# Reading a nanobody interface on methionine aminopeptidase

The starting design is a nanobody that reaches its CDR3 loop into a pocket of methionine aminopeptidase from Saccharolobus solfataricus, while CDR1 and CDR2 rest on the surface alongside.

Target sequence: MTEDELNKLLLAGKIAAKARDEVSLDVKASAKVLDICEEVESIIIENKAFPSFPCNISINSEAAHYSPTINDEKRIPEGAVVKLDLGAHIDGFISDTAITISLDSRYQRLLDASKTALEAAITNFKAGLSIGEIGRVIEKVIRAQGYKPIRNLGGHLIRRYELHAGVFIPNVYERGLGVIQSDSVYAIEPFATDGGGEVVEGKSITIYSLKNPNIKGLSSRENELIDFIYTRFNYLPFSERWLKEFSTNVDELRNNIKNLVKKGALRGYPILIEIKKGVVSQFEHTVIVKGDSIIVSTKSL

Starting nanobody: QVQLVESGGGVVQPGRSLRLSCAASGFTFSYYDMGWYRQAPGKQRELVASISSSGGSTNYADSVKGRFTISRDNSKNTMYLQMNSLKPEDTAVYYCAAGRYYEWGLEYDYWGQGTQVTVSS

Backbone model:
């Protein structure tokens, strides 16, 4: 990792932390989810970065992977537990962070479970440590509060233009995952729930990424859309909201995306929902491992 | 070392049944979502059925709905695929896969070597 790369990672982290902390104050009953996520994304762009993925705003039993659609009218319910998940990049050097806000004070212990688990994981995070031991630390903290960690969802290694670079950071103890590497970037994201401790896919798909730009048999318009996506977003996730410049006809745009997913050019990310509809809390930081030290790039300013 | 070993494949006539098994070792089976994939000669690998880590949720490809049933037994570290009313178009190599959600999607980390299913008269 060069000094220039490190500086881009640190700056991307500061910008993501700024957006997270400022916009979380606007998470209130009856607020439109579209307004919240557009403000996150606007702060990132105004600070000379790009969103590394579409702002996620996940409510109650929704664990992840909802981003507002074009003209989305969804509003935050009374008493909601809201996960705001966002990230920034500079030249593909990524930050990834999340916070949970509860509008119902009865869920404060649930929030504390995932937040304290994140703090404990970071305190123990070092090069050479077994990755599964991070899962043990997270699991122990969450279960001690009377909740379950989500066992089939977790954090990940990050590389340039790669949110998921093939290494899993678990929320439960697991052997055989290798060791934390120096000169590496990880997302650590404990998920706690009062439900069954696993996620399943829902039906809604609002987030996509480029999978294979070389699929044969695409129309000229479909190839133009792939080129637009690659030029703007590389392989990072995107939302239909970011494609308005390509097409003003929303129905046509949605049909093109659907066909490209069916043909294998794009990947869709269905909403993830807690299997028993339990409430989910998530906290997340991006951690840079350099030598014998760690840097939390997304820590509050 | 992680292993996924498929068994139960074979040659059968149309309309008959087969039951595939996938024996897992070397990882904590109950933490993983599981899937059956198949690949016919000259075609892309496709999802046939999937099952959540607890077994509480299942999904099926349209081409097999009502004919195939996926299940798992976490106490035996084994996943199954009951294939009824088999058709010639079900002919393929069937693969067992295990995965979980990185924040940004289900990734199948582990794959078996596959078992051949041939449906012909």

All structures and outcomes here are computed predictions, not measurements. Numbering is sequential along each chain, without an antibody scheme.

Binder Y101 pairs its backbone with target N152 and G154. Binder E103 lies near the acidic target residues D85, D96, E189 and E284, and binder W104 occupies a largely hydrophobic patch. Each step makes substitutions in the running best, initially this nanobody.

## The CDR3 flank and its surroundings

Step 1 is G56D/E107S. In CDR2, G56 grazes target I275; in CDR3, E107 forms a salt bridge with target R267. Is this variant predicted to bind less or more avidly than the running best?

Prediction: Less avidly. D56 gains a salt bridge to target K276, but S107 has no lasting contact, and binder E103 loses its backbone hydrogen bond to target G154. The new charge pair apparently cannot compensate.

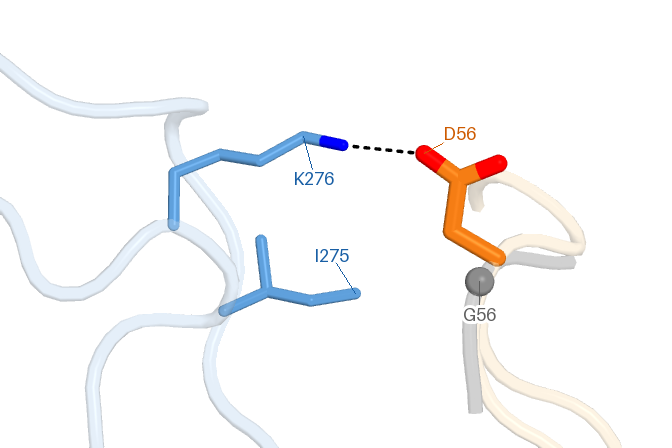
G56D beside target I275 and K276, with the old side chain gray, the new one orange and target residues blue. Dashes in these pictures mark polar contacts in a single prediction; the text goes by what most predictions agree on, which may be fewer bonds.

Step 2, Y102F/E107S, pairs the same change at 107 with removing the hydroxyl from Y102, which lies against target H164, G166, V167 and F168. Is modelled binding preserved?

Prediction: No, it's reduced. F102 touches target H156, H164 and F168, while the links to target R267 from 107 and G154 from 103 disappear. Either substitution could be responsible.

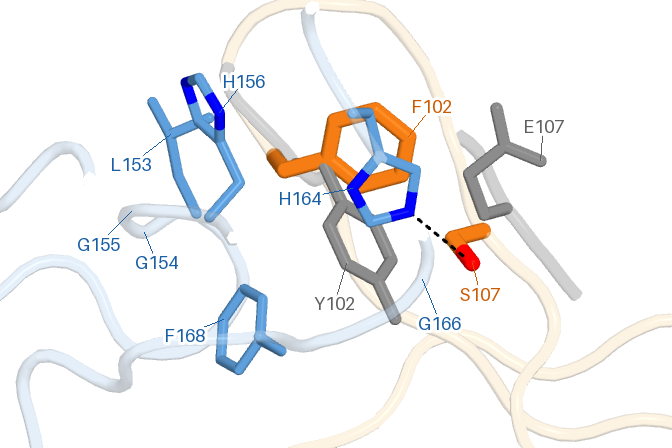
Y102F/E107S near target H156, H164 and F168.

Step 3, E107D, shortens the acid that pairs with target R267. Does it give better predicted affinity?

Prediction: No, poorer affinity. D107 keeps the salt bridge and adds a hydrogen bond to target H164, so the contacts do not explain the loss.

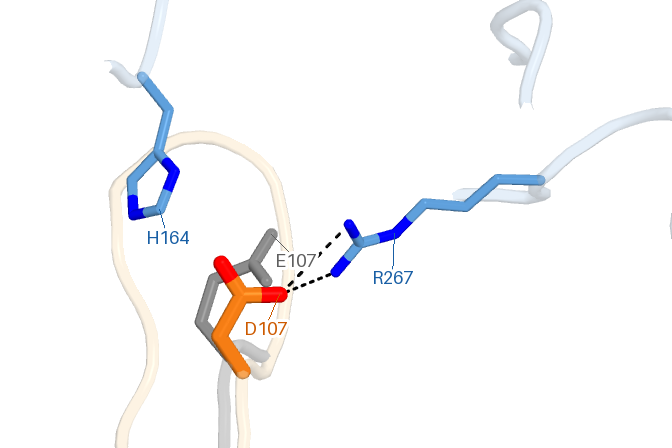
E107D with target H164 and R267.

Step 4, S50T/E107S, alters a CDR2 serine with no stable target contact and removes the acid facing target R267. Would you expect less or more avid binding?

Prediction: Less avid. Neither new residue engages the target, and binder L106 loses its backbone hydrogen bond to target R267. Releasing that arginine may be the cost.

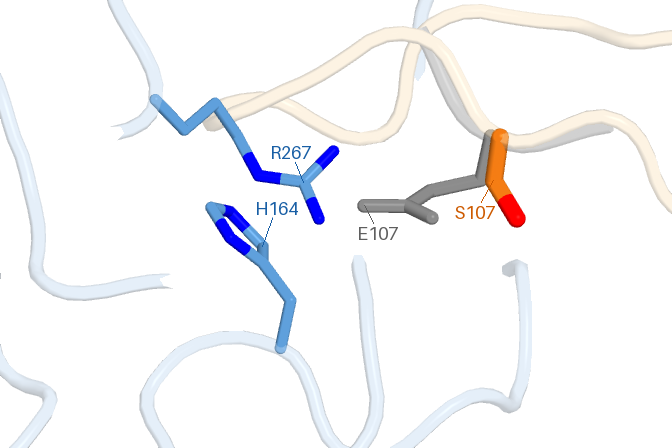
E107S with target H164 and R267.

Step 5 is E103H/E107S. Besides facing the acidic cluster, E103 hydrogen-bonds to target H65, G154 and H156. Is binding preserved in the model?

Prediction: No, it's reduced, and the starting design remains the running best. H103 hydrogen-bonds to target D85 and E189, which looks suitable, but both links to target R267 vanish. Any benefit from histidine could be masked.

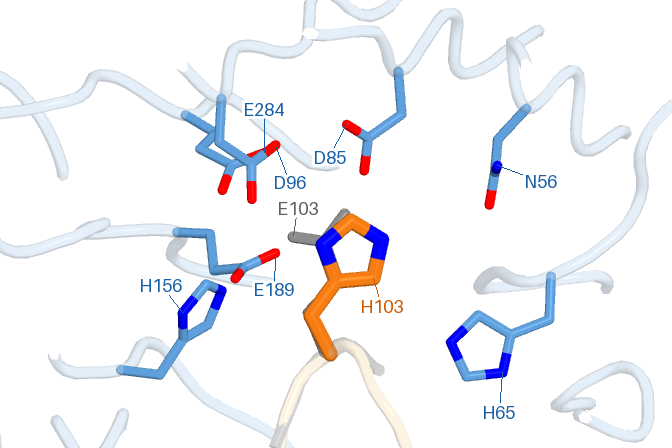
E103H among target D85, D96, H156, E189 and E284.

## The hydrophobic patch and CDR1

Step 6 is D33N/W104F/E107S. In CDR1, D33 hydrogen-bonds to target N152 near the like charge of target E198. W104 contacts target F53, H65, L163, H164, I207 and P237. Does predicted affinity improve?

Prediction: Yes, slightly, and all three substitutions carry forward. N33 keeps its hydrogen bond without the charge, F104 trades target H164 for N56 and Y269, and binder S52 bonds to target E198. Less repulsion or a better ring fit may offset the lost salt bridge.

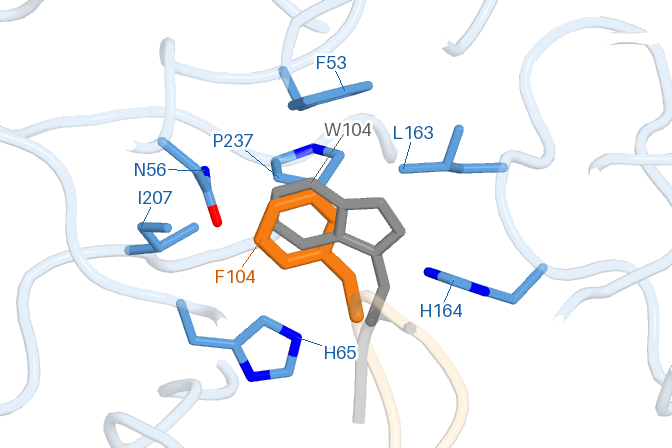
W104F amid target F53, H65, L163, I207 and P237.

Step 7, N33D/S50R/F104W, restores the original residues facing target N152 and the patch, and replaces the unengaged S50. Is the variant expected to bind less or more avidly?

Prediction: Slightly less avidly. R50 forms a salt bridge with target E201, but D33 again sits near target E198, which loses its bond to binder S52. The reversions may hide a useful arginine.

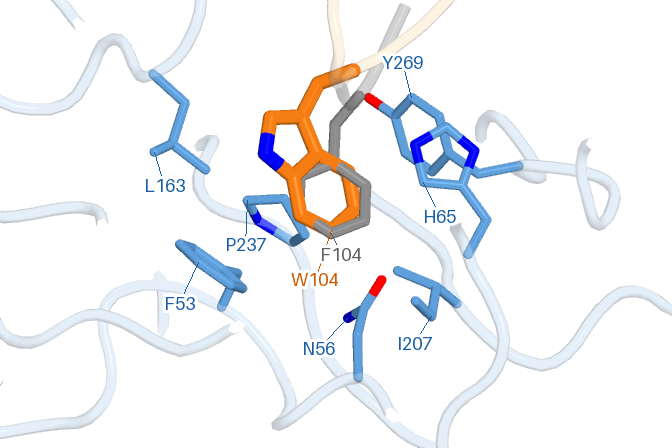
F104W with target F53, L163, P237 and Y269.

Step 8, N33D/Y101W/F104W, repeats those reversions and enlarges Y101, which nestles against target L153, V199 and L272 and hydrogen-bonds to target E201. Is predicted binding preserved?

Prediction: No, it's reduced. W101 retains the packing and backbone pairing but loses the bond to target E201. The tyrosine hydroxyl may matter, though the reversions cloud the comparison.

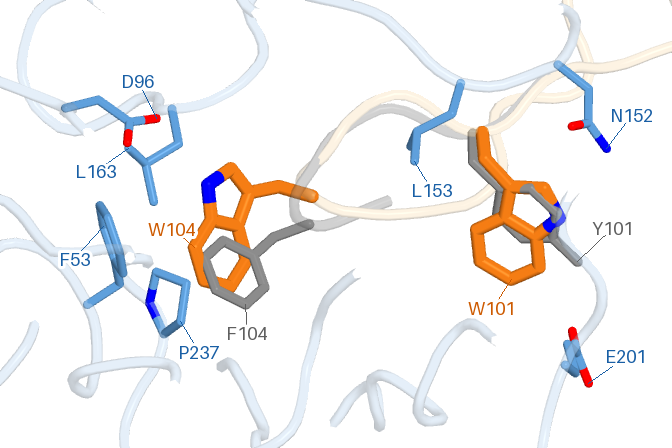
Y101W/F104W near target F53, L153, L163 and E201.

Step 9 is S30N/N33D/F104W. Alongside the reversions, it changes CDR1's S30, whose backbone bonds to target R151. Is computed affinity any better?

Prediction: No, poorer. N30 keeps that backbone bond and adds nothing, while W104 regains target H164. The contacts offer no clear cause.

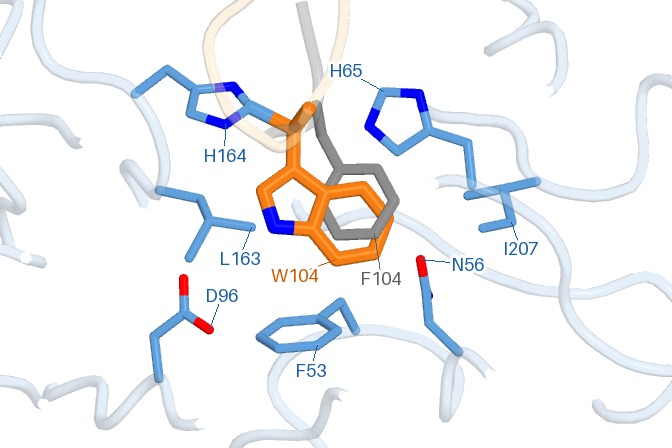
F104W beside target H65, L163 and H164.

Step 10, N33D/F104W/S107Q, combines the reversions with a longer side chain at S107, which has no regular partner. Should we expect less or more avid binding?

Prediction: Far less avid. Q107 leans on target H164, and W104 keeps most of the patch. Nothing in these contacts accounts for so large a drop.

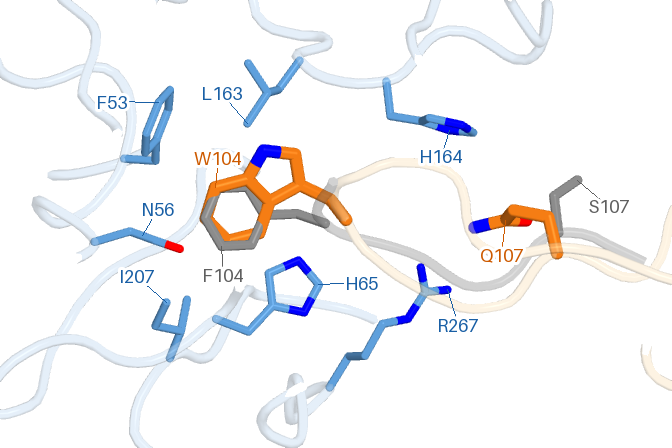
F104W/S107Q near target L163, H164 and R267.

Step 11, N33D/G56Y/F104W, joins the reversions to a ring at G56, which only brushes target I275. Does modelled binding hold up?

Prediction: No, it's greatly reduced, although Y56 packs against target I275. Both replacements of G56 occur in poorer variants, so the loop may need glycine's flexibility, but neither is tested alone.

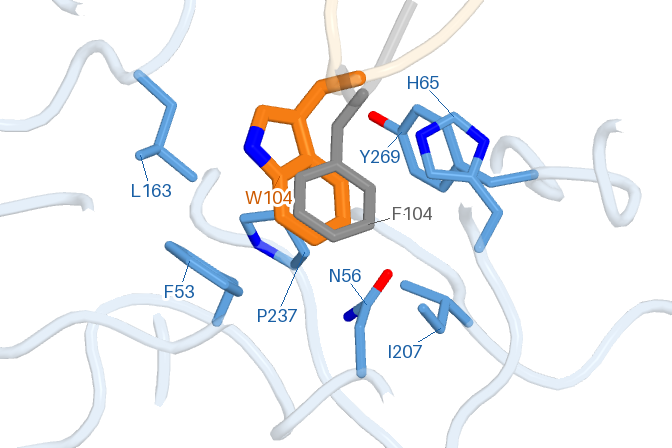
F104W among target F53, H65, I207 and Y269.

## The acidic pocket and the CDR2 edge

Step 12 is N33D/S53G/E103K/S107T. N33 bonds to target N152, and CDR2's S53 to target R151 and E198. E103 faces the acidic cluster, while S107 is unengaged. Does this set give better predicted affinity?

Prediction: Yes, slightly better, and it becomes the running best. K103 forms salt bridges with target D85, D96, E189 and E284, and T107 touches target H164, while G53 gives up the serine's hydrogen bonds. Turning repulsion into attraction plausibly helps, though its share is not isolated.

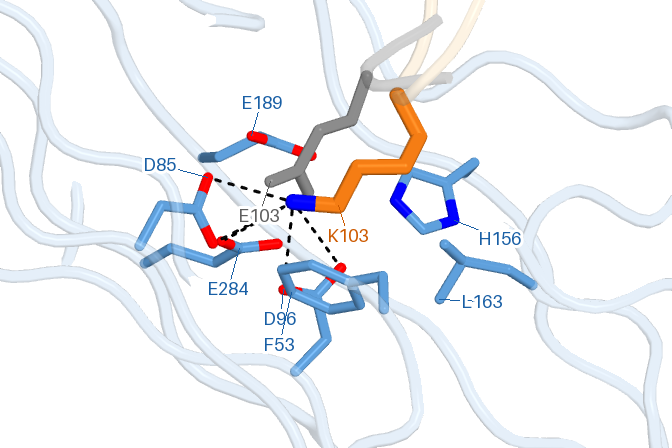
E103K among target D85, D96, E189 and E284.

Step 13, S57D, adds a charge where CDR2 rests on target V200. Is the variant predicted to bind less or more avidly?

Prediction: About equally avidly, so S57 stays. D57 rests on the same valine, and its charge appears to find no partner.

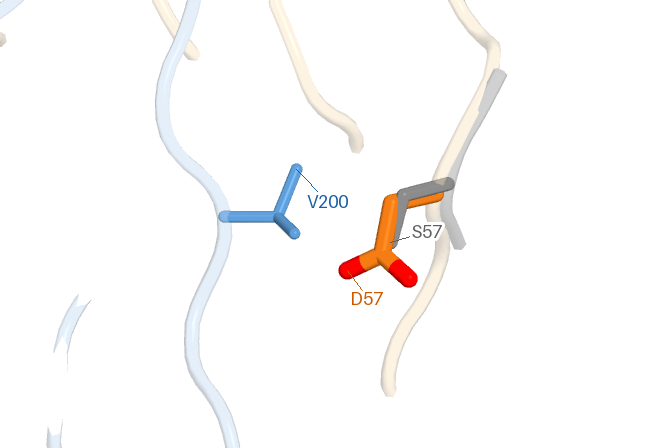
S57D beside target V200.

Step 14 is S50R/Y102H/F104M/Y108W. S50 and CDR3's Y108 lack persistent contacts, Y102 touches target H164, G166 and F168, and F104 fills the hydrophobic patch. Is predicted binding preserved?

Prediction: Preserved and improved, and all four are kept. R50 pairs with target E201, and H102 hydrogen-bonds to target H65 and H164. Flexible M104 settles against target L163, H164, P237 and Y269, while W108 stays unengaged. The new polar links may contribute, but the gain belongs to the set.

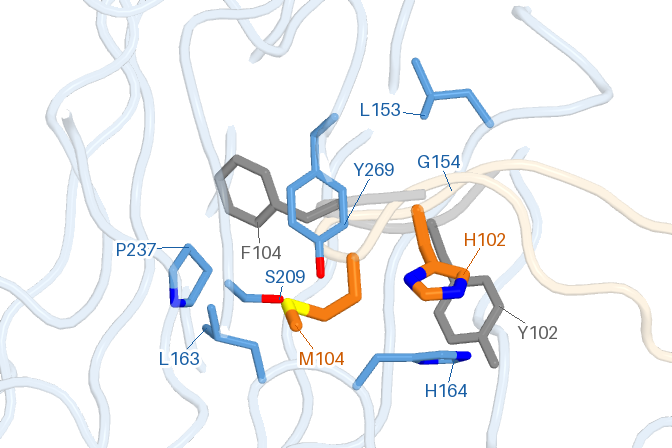
Y102H/F104M with target L163, H164, P237 and Y269.

Step 15, S57Y/K103G, enlarges the serine on target V200 and removes the lysine bridging the acidic cluster. Does it improve modelled affinity?

Prediction: Yes, and both carry forward. Y57 keeps the valine contact and hydrogen-bonds to the backbone of target E201. G103 loses the salt bridges but pairs its backbone with target G154, and binder M104 now bonds to target H65. Tyrosine's reach, a better-seated loop or both may outweigh the lost charge pairs.

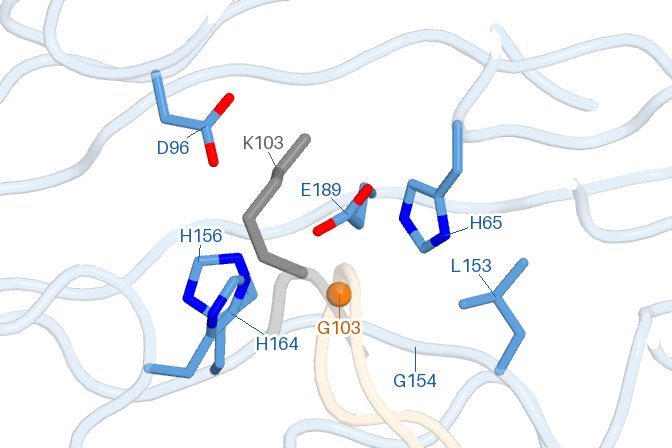
K103G near target H65, D96, G154 and E189.

## CDR3 around target H164 and Y269

Step 16, G105W, puts a bulky ring where glycine skims target H65, R267 and Y269. Do you expect less or more avid binding?

Prediction: Less avid. W105 packs against target H164 and Y269, but binder L106 loses its backbone bond to target R267. The bulk probably shifts the loop.

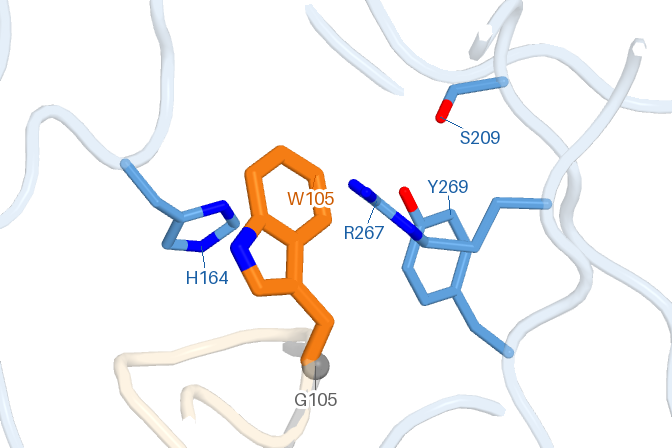
G105W beside target H164, R267 and Y269.

Step 17 is Y57S/T107Y/Y110H. Y57 engages target V200 and E201, T107 now has no consistent contact, and CDR3's Y110 grazes target L177. Is computed binding preserved?

Prediction: No, it's slightly reduced. Y107 reaches target H164, H110 is unengaged, and S57 lacks the bond to target E201. That loss fits a useful role for Y57 without proving it.

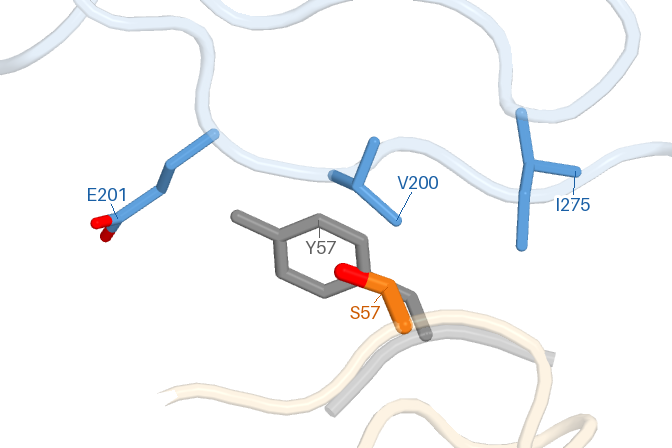
Y57S with target V200, E201 and I275.

Step 18, M104L, swaps the methionine lying against target H65, H164, I207, P237 and Y269 for a branched side chain. Does it give better predicted affinity?

Prediction: No, about equal affinity, so M104 stays. L104 contacts target L163, P237 and Y269, while binder H102 and T107 gain contacts with target H164. The patch seems to accept either aliphatic residue.

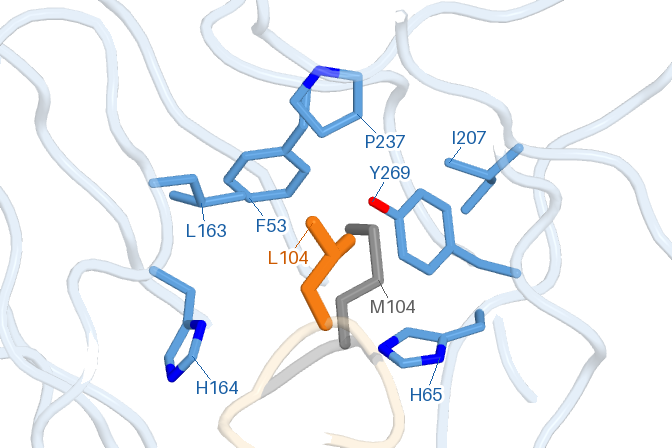
M104L amid target L163, H164, P237 and Y269.

## The whole interface

The overall best comes from step 15 and carries S50R/S53G/S57Y/Y102H/E103G/W104M/E107T/Y108W relative to the start. Its predicted binding is far better than the starting design's, and its interface is modelled with confidence.

Final nanobody: QVQLVESGGGVVQPGRSLRLSCAASGFTFSYYDMGWYRQAPGKQRELVARISGSGGYTNYADSVKGRFTISRDNSKNTMYLQMNSLKPEDTAVYYCAAGRYHGMGLTWDYWGQGTQVTVSS

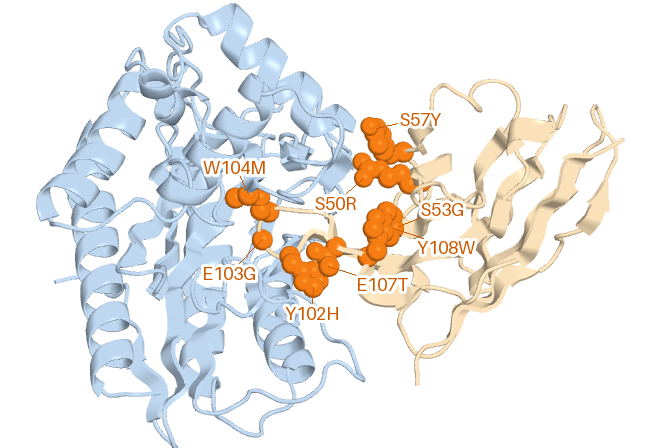
The final complex, with the target pale blue, the binder pale orange and side chains that differ from the start as orange spheres.

The predictions favor a CDR3 anchored by backbone hydrogen bonds from positions 101 to 104 and 106, reaching target N152, G154, H164, H65 and R267. Tyrosine suits 101, histidine serves at 102, and a medium-sized hydrophobic residue, methionine or leucine, suits 104. At 103, lysine and then glycine appear in improved designs, so the acidic cluster need not be met with a charge.

Around that loop, the favored design pairs binder R100 with target E174, lays Y31 against target R151 and V172, and bonds D33 and S54 to target N152 and E198 respectively. It engages target E201 through an arginine at 50 and a tyrosine at 57.

The predictions argue against bulk at 105, shortening glutamate to aspartate at 107 and, less certainly, replacing G56 or Y101. Because every gain comes from combined substitutions, these preferences are best read together, and an added contact alone is no assurance of better predicted binding.